# Editing a minibinder against an archaeal MoaD/ThiS family protein

The target was a MoaD/ThiS family protein from a Hadesarchaea archaeon.

Target sequence: MQITVKLSGGLEKIAGTREIKVTISEGETVDTIFLKLSRRYPRMVESLFDPITGEIAGKYEVLLNGRHLREGLYTKLKNRDELLLTPKEEPPATG

Starting binder: SEELREIEELVREIDSLIRQIHAAAKEYDFPEMERLLRELERVVEERKRKVKEAGVDETEANGAAELAEIMKEGLPRFRAEVEAAEAAQ

Structure prediction before any mutation:
């Protein structure tokens, strides 16, 4: 199945594209997308999430079809899902 | 072919090891992370060798090795940050 990853807020300049199409097996989760991106765009990984913990950096957000992830990186994907990777417009609340 | 199947198996092992490292990091299990990183390094190097021997595209094998290096370099920084945060509390 195919997932579209859309980049904004400067991530597109790091990756060199605004849109990345990723092919994954059925029933895979969002973390599989980041694993594949890590191998193709290691510089984007340094900006987007922690390769050690697999957590998305707190100044970025990931939206699945315009909605927040229900199960974080373990949210299951469906064919033709769209992920938007973008910096948050407002800083997160302290503590 | 058997060569391609072996490569595909190594790809799955690499993804599994990365996920295990992520899980160990959430538990702050640094000895386990170091063990898993050592194993990851071994598997990515074996994949690079087999891909080169099979004459197939090396782009993803080289990228996986680069990711393993990033993770290896990042582990001491992650550990230091965790320890500093605990000391500041």
């Amino acid at each position: 199945m195919q997932i579209t990853v859309k980049l904004s807020g400067g991530l597109e300049k790091i990756a060199g594209t605004r849109e990345i199409k990723v092919t994954i097996s059925e029933g895979e989760t969002v973390d599989t997308i980041f694993l594949k991106l890590s191998r193709r765009y290691p510089r984007m990984v340094e900006s987007l999430f922690d390769p050690i913990t697999g957590e998305i950096a707190g100044k970025y957000e990931v939206l699945l079809n315009g909605r927040h992830l229900r199960e974080g990186l373990y949210t299951k994907l469906k064919n033709r899902d769209e992920l938007l990777l973008t910096p948050k417009e407002e800083p997160p609340a302290t503590g | 072919s058997e060569e391609l199947r072996e490569i595909e198996e190594l790809v799955r092992e690499i993804d599994s090891l990365i996920r295990q490292i992520h899980a160990a990091a959430k538990e702050y299990d640094f000895p386990e992370m170091e063990r898993l990183l050592r194993e990851l390094e071994r598997v990515v190097e074996e994949r690079k060798r087999k891909v080169k021997e099979a004459g197939v595209d090396e782009t993803e094998a080289n990228g996986a090795a680069e990711l393993a290096e990033i993770m290896k370099e990042g582990l001491p920084r992650f550990r230091a940050e965790v320890e500093a945060a605990e000391a500041a509390q």

All structures and outcomes below were computed, and none was confirmed by experiment.

## Round 1

R47Y/T59I/A64S edited binder helices 2 and 3. R47 lay near the like-charged target R39, A64 grazed that residue, and T59 had no steady contact. In this variant, the binder's predicted hold on the target was far weaker. No reliable pose emerged, leaving the cause unclear.

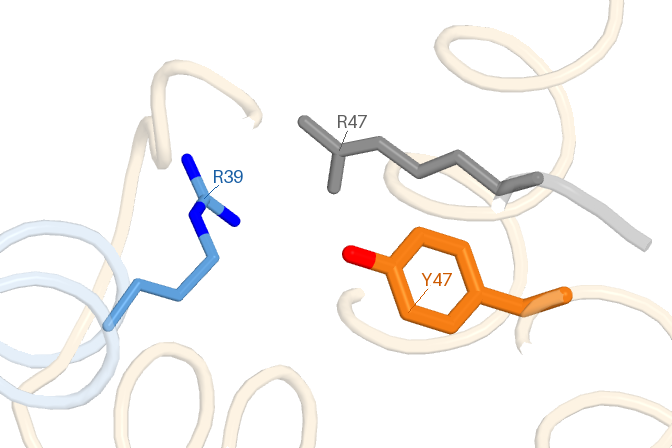
R47Y overlaid on the earlier pose near target R39, with the old side chain gray, the new one orange and target residues blue. Only one of the repeated predictions is pictured each time, with dashes for its possible hydrogen bonds; the text counts only contacts that most of the models share.

## Round 2

E60Q/M71Q changed helix 3, where E60 brushed target R39 and R40, and M71 packed against target P51. Compared with the running best, the variant showed a large loss of predicted affinity. Its placement was uncertain, but a polar amide may have suited the proline ring less than methionine did.

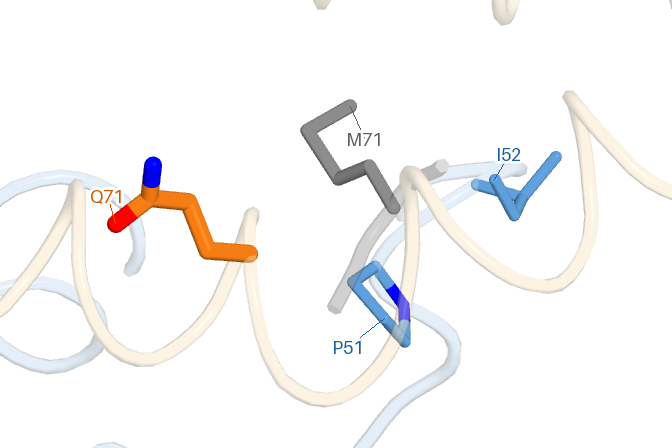
M71Q overlaid on the earlier pose, with target P51 and I52.

## Round 3

In I21L/L67Y/E73R, I21 on helix 1 had skimmed target I52. On helix 3, L67 had rested on target S38, while E73 lacked a steady partner. In silico, the edits lowered affinity sharply. Without a dependable pose, none could be singled out.

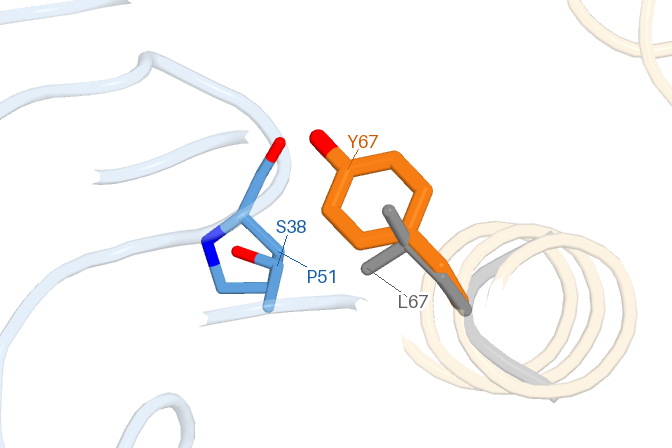
L67Y overlaid on the earlier pose, with target S38 and P51.

## Round 4

G63A/M71R replaced a helix 3 glycine bordering target R39 and the methionine on target P51. Its effect was to reduce predicted binding greatly, and the complex could not be modelled reliably. As in round 2, a polar group at a nonpolar contact was a possible cause.

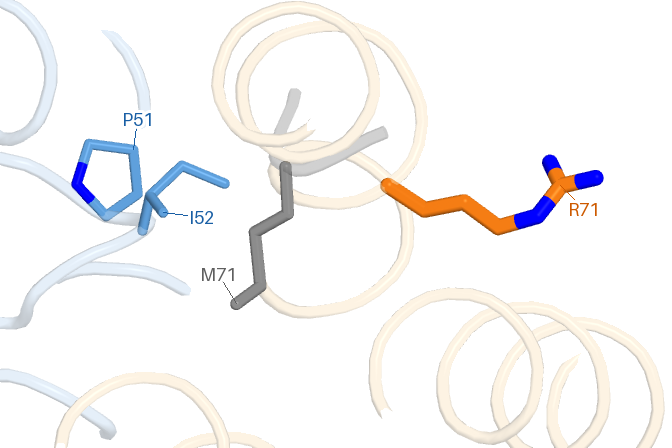
M71R overlaid on the earlier pose, with target P51 and I52.

## Round 5

R19L/E60N/E66D altered helices 1 and 3. R19 formed a salt bridge with target D31, hydrogen-bonded to T32 and packed on L35. E60 lay at the edge of target R39 and R40, and E66 rested on target P42. The variant's modelled hold was weaker.

L19 kept only the L35 packing, the shorter D66 scarcely reached P42, and N60 remained peripheral. New packing of binder A64 on R39 apparently did not offset the lost contacts.

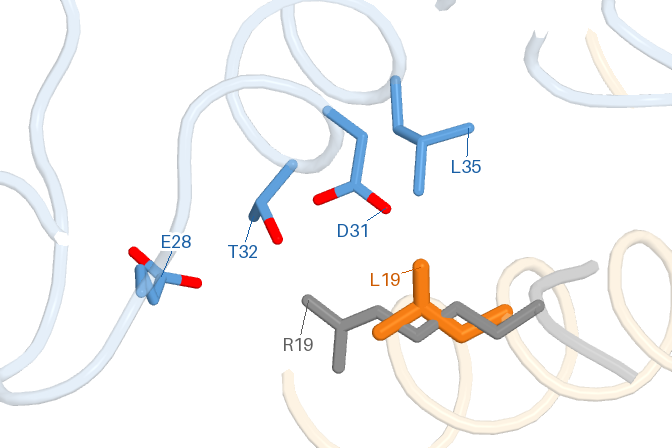
R19L with target E28, D31, T32 and L35.

## Round 6

R19E/H22I/K26E changed helix 1. R19 paired with target D31, and K26 hydrogen-bonded to target Y74. H22 bonded to the backbone of target P51 and lay against T53 and G54. Relative to the running best, predicted affinity fell steeply. No trustworthy pose resulted, although E19 would be expected to repel D31, and isoleucine cannot form histidine's side-chain hydrogen bond.

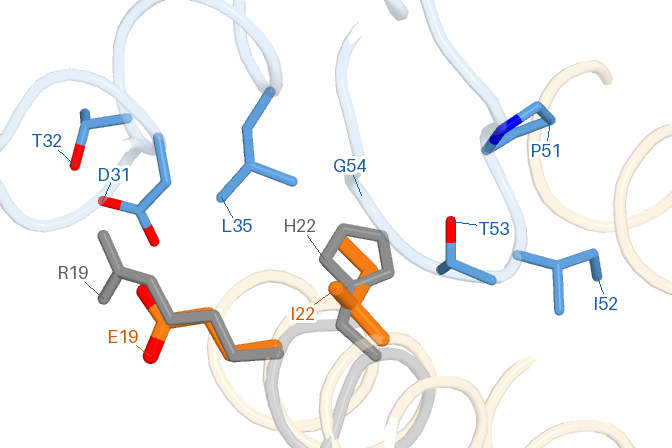
H22I and R19E overlaid on the earlier pose, with target D31, T32, L35 and P51 to G54.

## Round 7

R47Y/A64S revisited the arginine and alanine near target R39. In silico, the pair raised affinity substantially, and it became the running best.

Y47 and S64 touched R39 only lightly, so relief of charge repulsion was a plausible reason, though neither edit was tested alone. Round 1 differed only by T59I, which was therefore unfavorable in that setting.

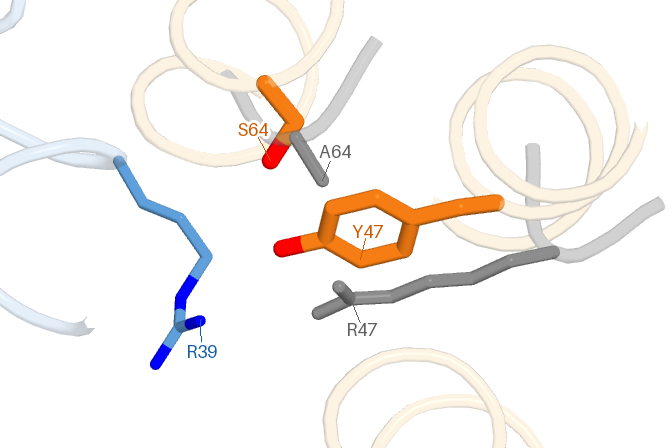
R47Y and A64S with target R39.

## Round 8

G63F/I70W put aromatic rings on helix 3, where G63 skirted target S38, R39 and P42, and I70 now packed on target E46. The result was a large reduction in predicted binding.

F63 reached target L35, and W70 lay on V45, F49 and P51. However, binder D15 lost its L35 packing and E66 left P42, suggesting that the added bulk displaced existing contacts.

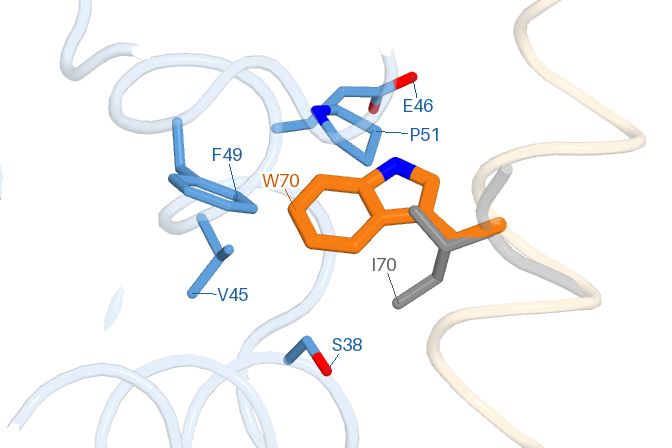
I70W with target S38, V45, E46, F49 and P51, the old binder overlaid on the new pose.

## Round 9

D15E/R19I/M71Y changed both helix 1 residues that packed on target L35 while forming salt bridges, D15 with R39 and R19 with D31. M71 lay on target P51 and I52. This variant's computed hold was much weaker.

E15 added a bridge to target K36, Y71 kept methionine's partners, and binder Y47 gained a hydrogen bond to R39. But I19 lost the bonds to D31 and T32, and binder H22 left I52. Losing R19 was a likely contributor, consistent with round 5.

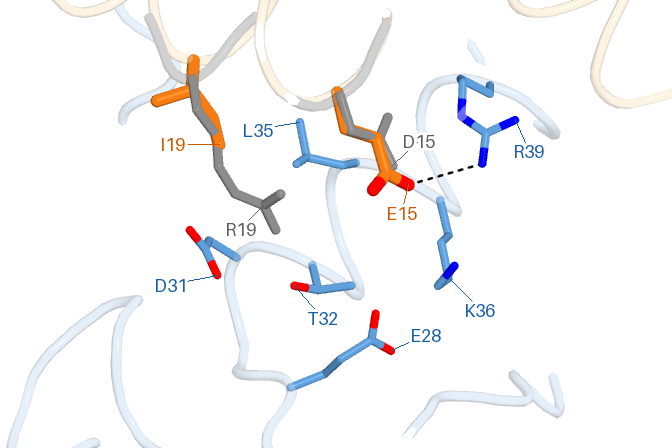
D15E and R19I with target E28, D31, T32, L35, K36 and R39.

## Round 10

In V11I/T59I/L67Y, V11 on helix 1 had grazed target R39, T59 had brushed R39 and R40, and L67 had packed on target S38. Compared with the running best, the variant showed a large gain in predicted affinity and replaced it, retaining R47Y/A64S.

I11 stayed marginal, I59 packed on R40, and Y67 spanned S38 and V45. The pose shifted, bringing binder H22 onto target I56 and A25 onto F49 and G54, while the hydrogen bonds from R19 to T32 and H22 to P51 disappeared. Broader nonpolar packing may explain the gain. T59I and L67Y had both appeared in unfavorable variants, so their value probably depended on the accompanying edits.

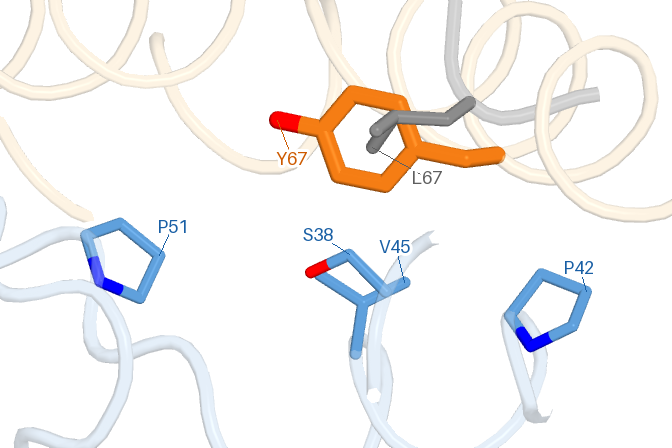
L67Y with target S38, P42, V45 and P51.

## Round 11

D15F/I70H/F78Y replaced the aspartate bridging to target R39 and two helix 3 residues. I70 covered target P42, R43, V45 and E46, and F78 lay on F49 and P51. In silico, affinity dropped sharply.

F15 packed on target L35, K36 and R39 without a salt bridge, and H70 retained only E46, with a new hydrogen bond. The pose moved, taking Y78 to target I52 and T53 and binder H22 and A25 off F49. Lost charge pairing and nonpolar coverage could both have contributed.

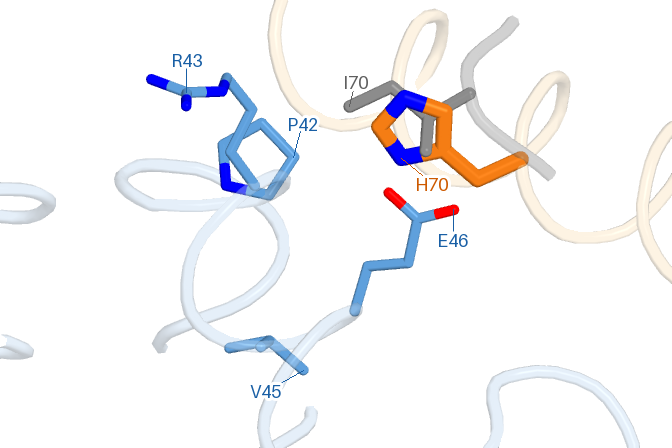
I70H with target P42, R43, V45 and E46.

## Round 12

D15I/Y67T/M71L changed the residues contacting target L35 and R39, S38 and V45, and F49, respectively. Together the edits greatly reduced predicted binding. No credible pose was obtained, but isoleucine could not form the salt bridge, and threonine probably lacked tyrosine's reach.

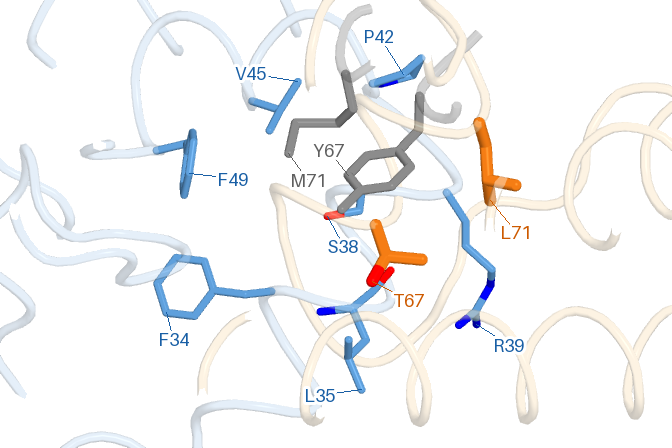
Y67T and M71L overlaid on the earlier pose, with target F34, L35, S38, R39, P42, V45 and F49.

## Round 13

In I14W/I18W/F78R, I14 and I18 on helix 1 had grazed target R39 and packed on L35, respectively, while F78 had covered F49 and P51. The variant's predicted hold was about the same, and it was not carried forward.

W14 packed on target S38 and R39. W18 lay on F34, L35 and F49 and hydrogen-bonded to S38. As the pose shifted, R78 moved to target I52 and T53, binder H22 left I56, and A25 left F49 and G54. Gains and losses may have cancelled.

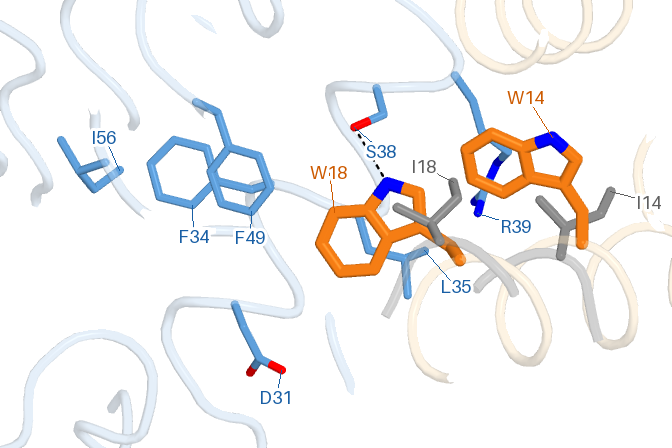
I18W and I14W with target D31, F34, L35, S38, R39, F49 and I56.

## Round 14

S64Y/V82M enlarged two helix 3 residues, S64 at the fringe of target R39 and V82 against target P51. Against the running best, the variant showed a large loss of computed affinity.

Y64 bonded to the backbone of target L35 and packed on S38 and R39, but M82 found no steady partner. Binder R19 and H22 regained their earlier hydrogen bonds, while H22 left I56 and A25 left F49 and G54. The larger side chains may have undone the fit reached in round 10.

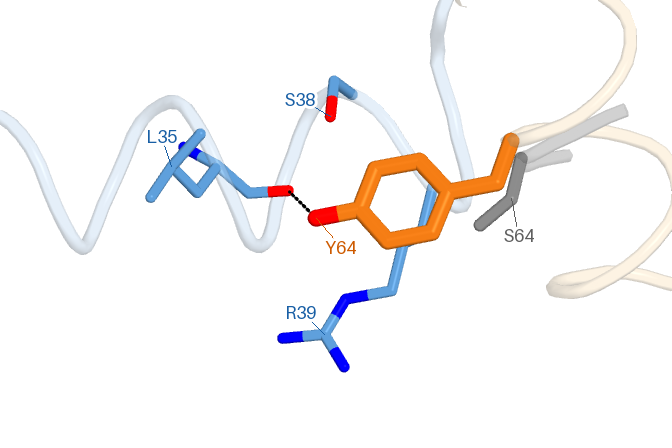
S64Y with target L35, S38 and R39.

## Round 15

R19Q/Y28T/G63K replaced the arginine paired with target D31, a loop tyrosine that packed on target I52 and bonded to its backbone, and the glycine near target R39. In silico, affinity fell heavily. The pose was unresolved, but Q19 lacked the charge for a salt bridge, and K63 might have repelled R39.

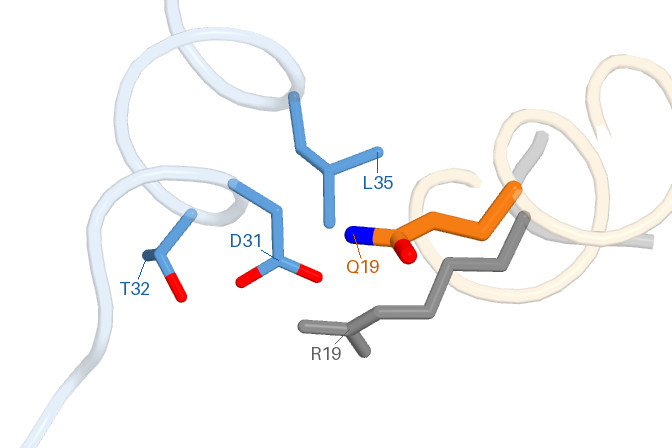
R19Q overlaid on the earlier pose, with target D31, T32 and L35.

## Round 16

In K26W/E60D, K26 had packed on target G54 and E55 and formed a salt bridge with E55. E60 had packed on target R39 and R40, bridging to R39. The effect was a large decrease in predicted binding.

In a shifted pose, W26 lay on target L69, G72 and L73, D60 hardly reached R39, and binder Y28 lost I52. The new packing apparently did not compensate for the broken salt bridges.

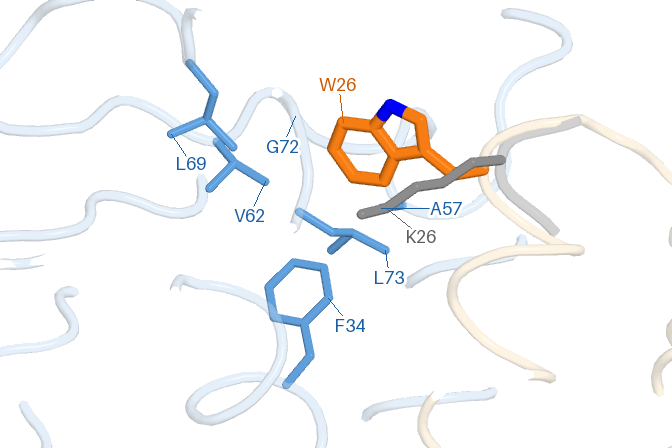
K26W with target F34, A57, V62, L69, G72 and L73, the old binder overlaid on the new pose.

## Round 17

H22F/I59L/M71A changed the residues packed on target F49 and I56, R40, and F49, respectively. This variant's modelled hold was far weaker. No reliable pose was found, although alanine would probably have left a gap beside F49.

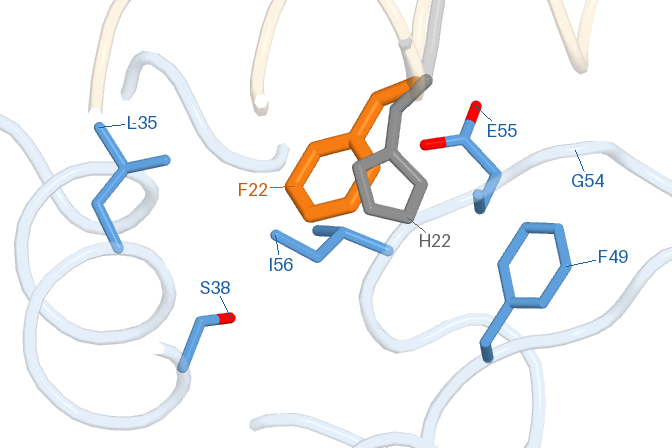
H22F overlaid on the earlier pose, with target L35, S38, F49 and G54 to I56.

## Best design and target preferences

The best design came from round 10. It carried V11I/R47Y/T59I/A64S/L67Y and was predicted to bind far better than the start, with a confidently modelled interface.

Final binder: SEELREIEELIREIDSLIRQIHAAAKEYDFPEMERLLRELERVVEEYKRKVKEAGVDEIEANGSAEYAEIMKEGLPRFRAEVEAAEAAQ

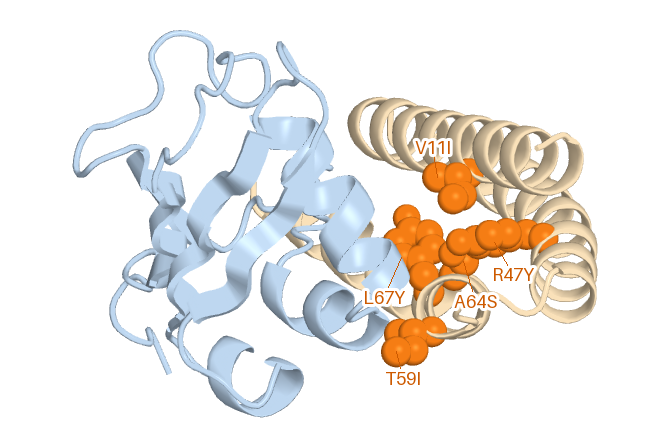
The final complex, with the target pale blue, the binder pale orange and side chains that differ from the start as orange spheres.

The predictions favored complementary charges, with binder D15 and E60 facing target R39, R19 facing D31, and K26 facing E55. They also favored nonpolar packing: binder I18 on target L35, I59 on R40, Y67 on S38 and V45, and I70 along P42 to E46. Across the target's F49 to I56 loop, they favored keeping binder H22, the small A25, the hydrogen-bonding Y28, and the hydrophobic M71, F78 and V82.

The predictions disfavored variants that broke salt bridges, replaced R19, H22 or M71, or put large side chains at binder positions 63 and 64. An uncharged residue at binder position 47, near target R39, appeared preferable to arginine. Because edits were always combined, these preferences remain inferences, and added contacts alone did not ensure higher predicted affinity.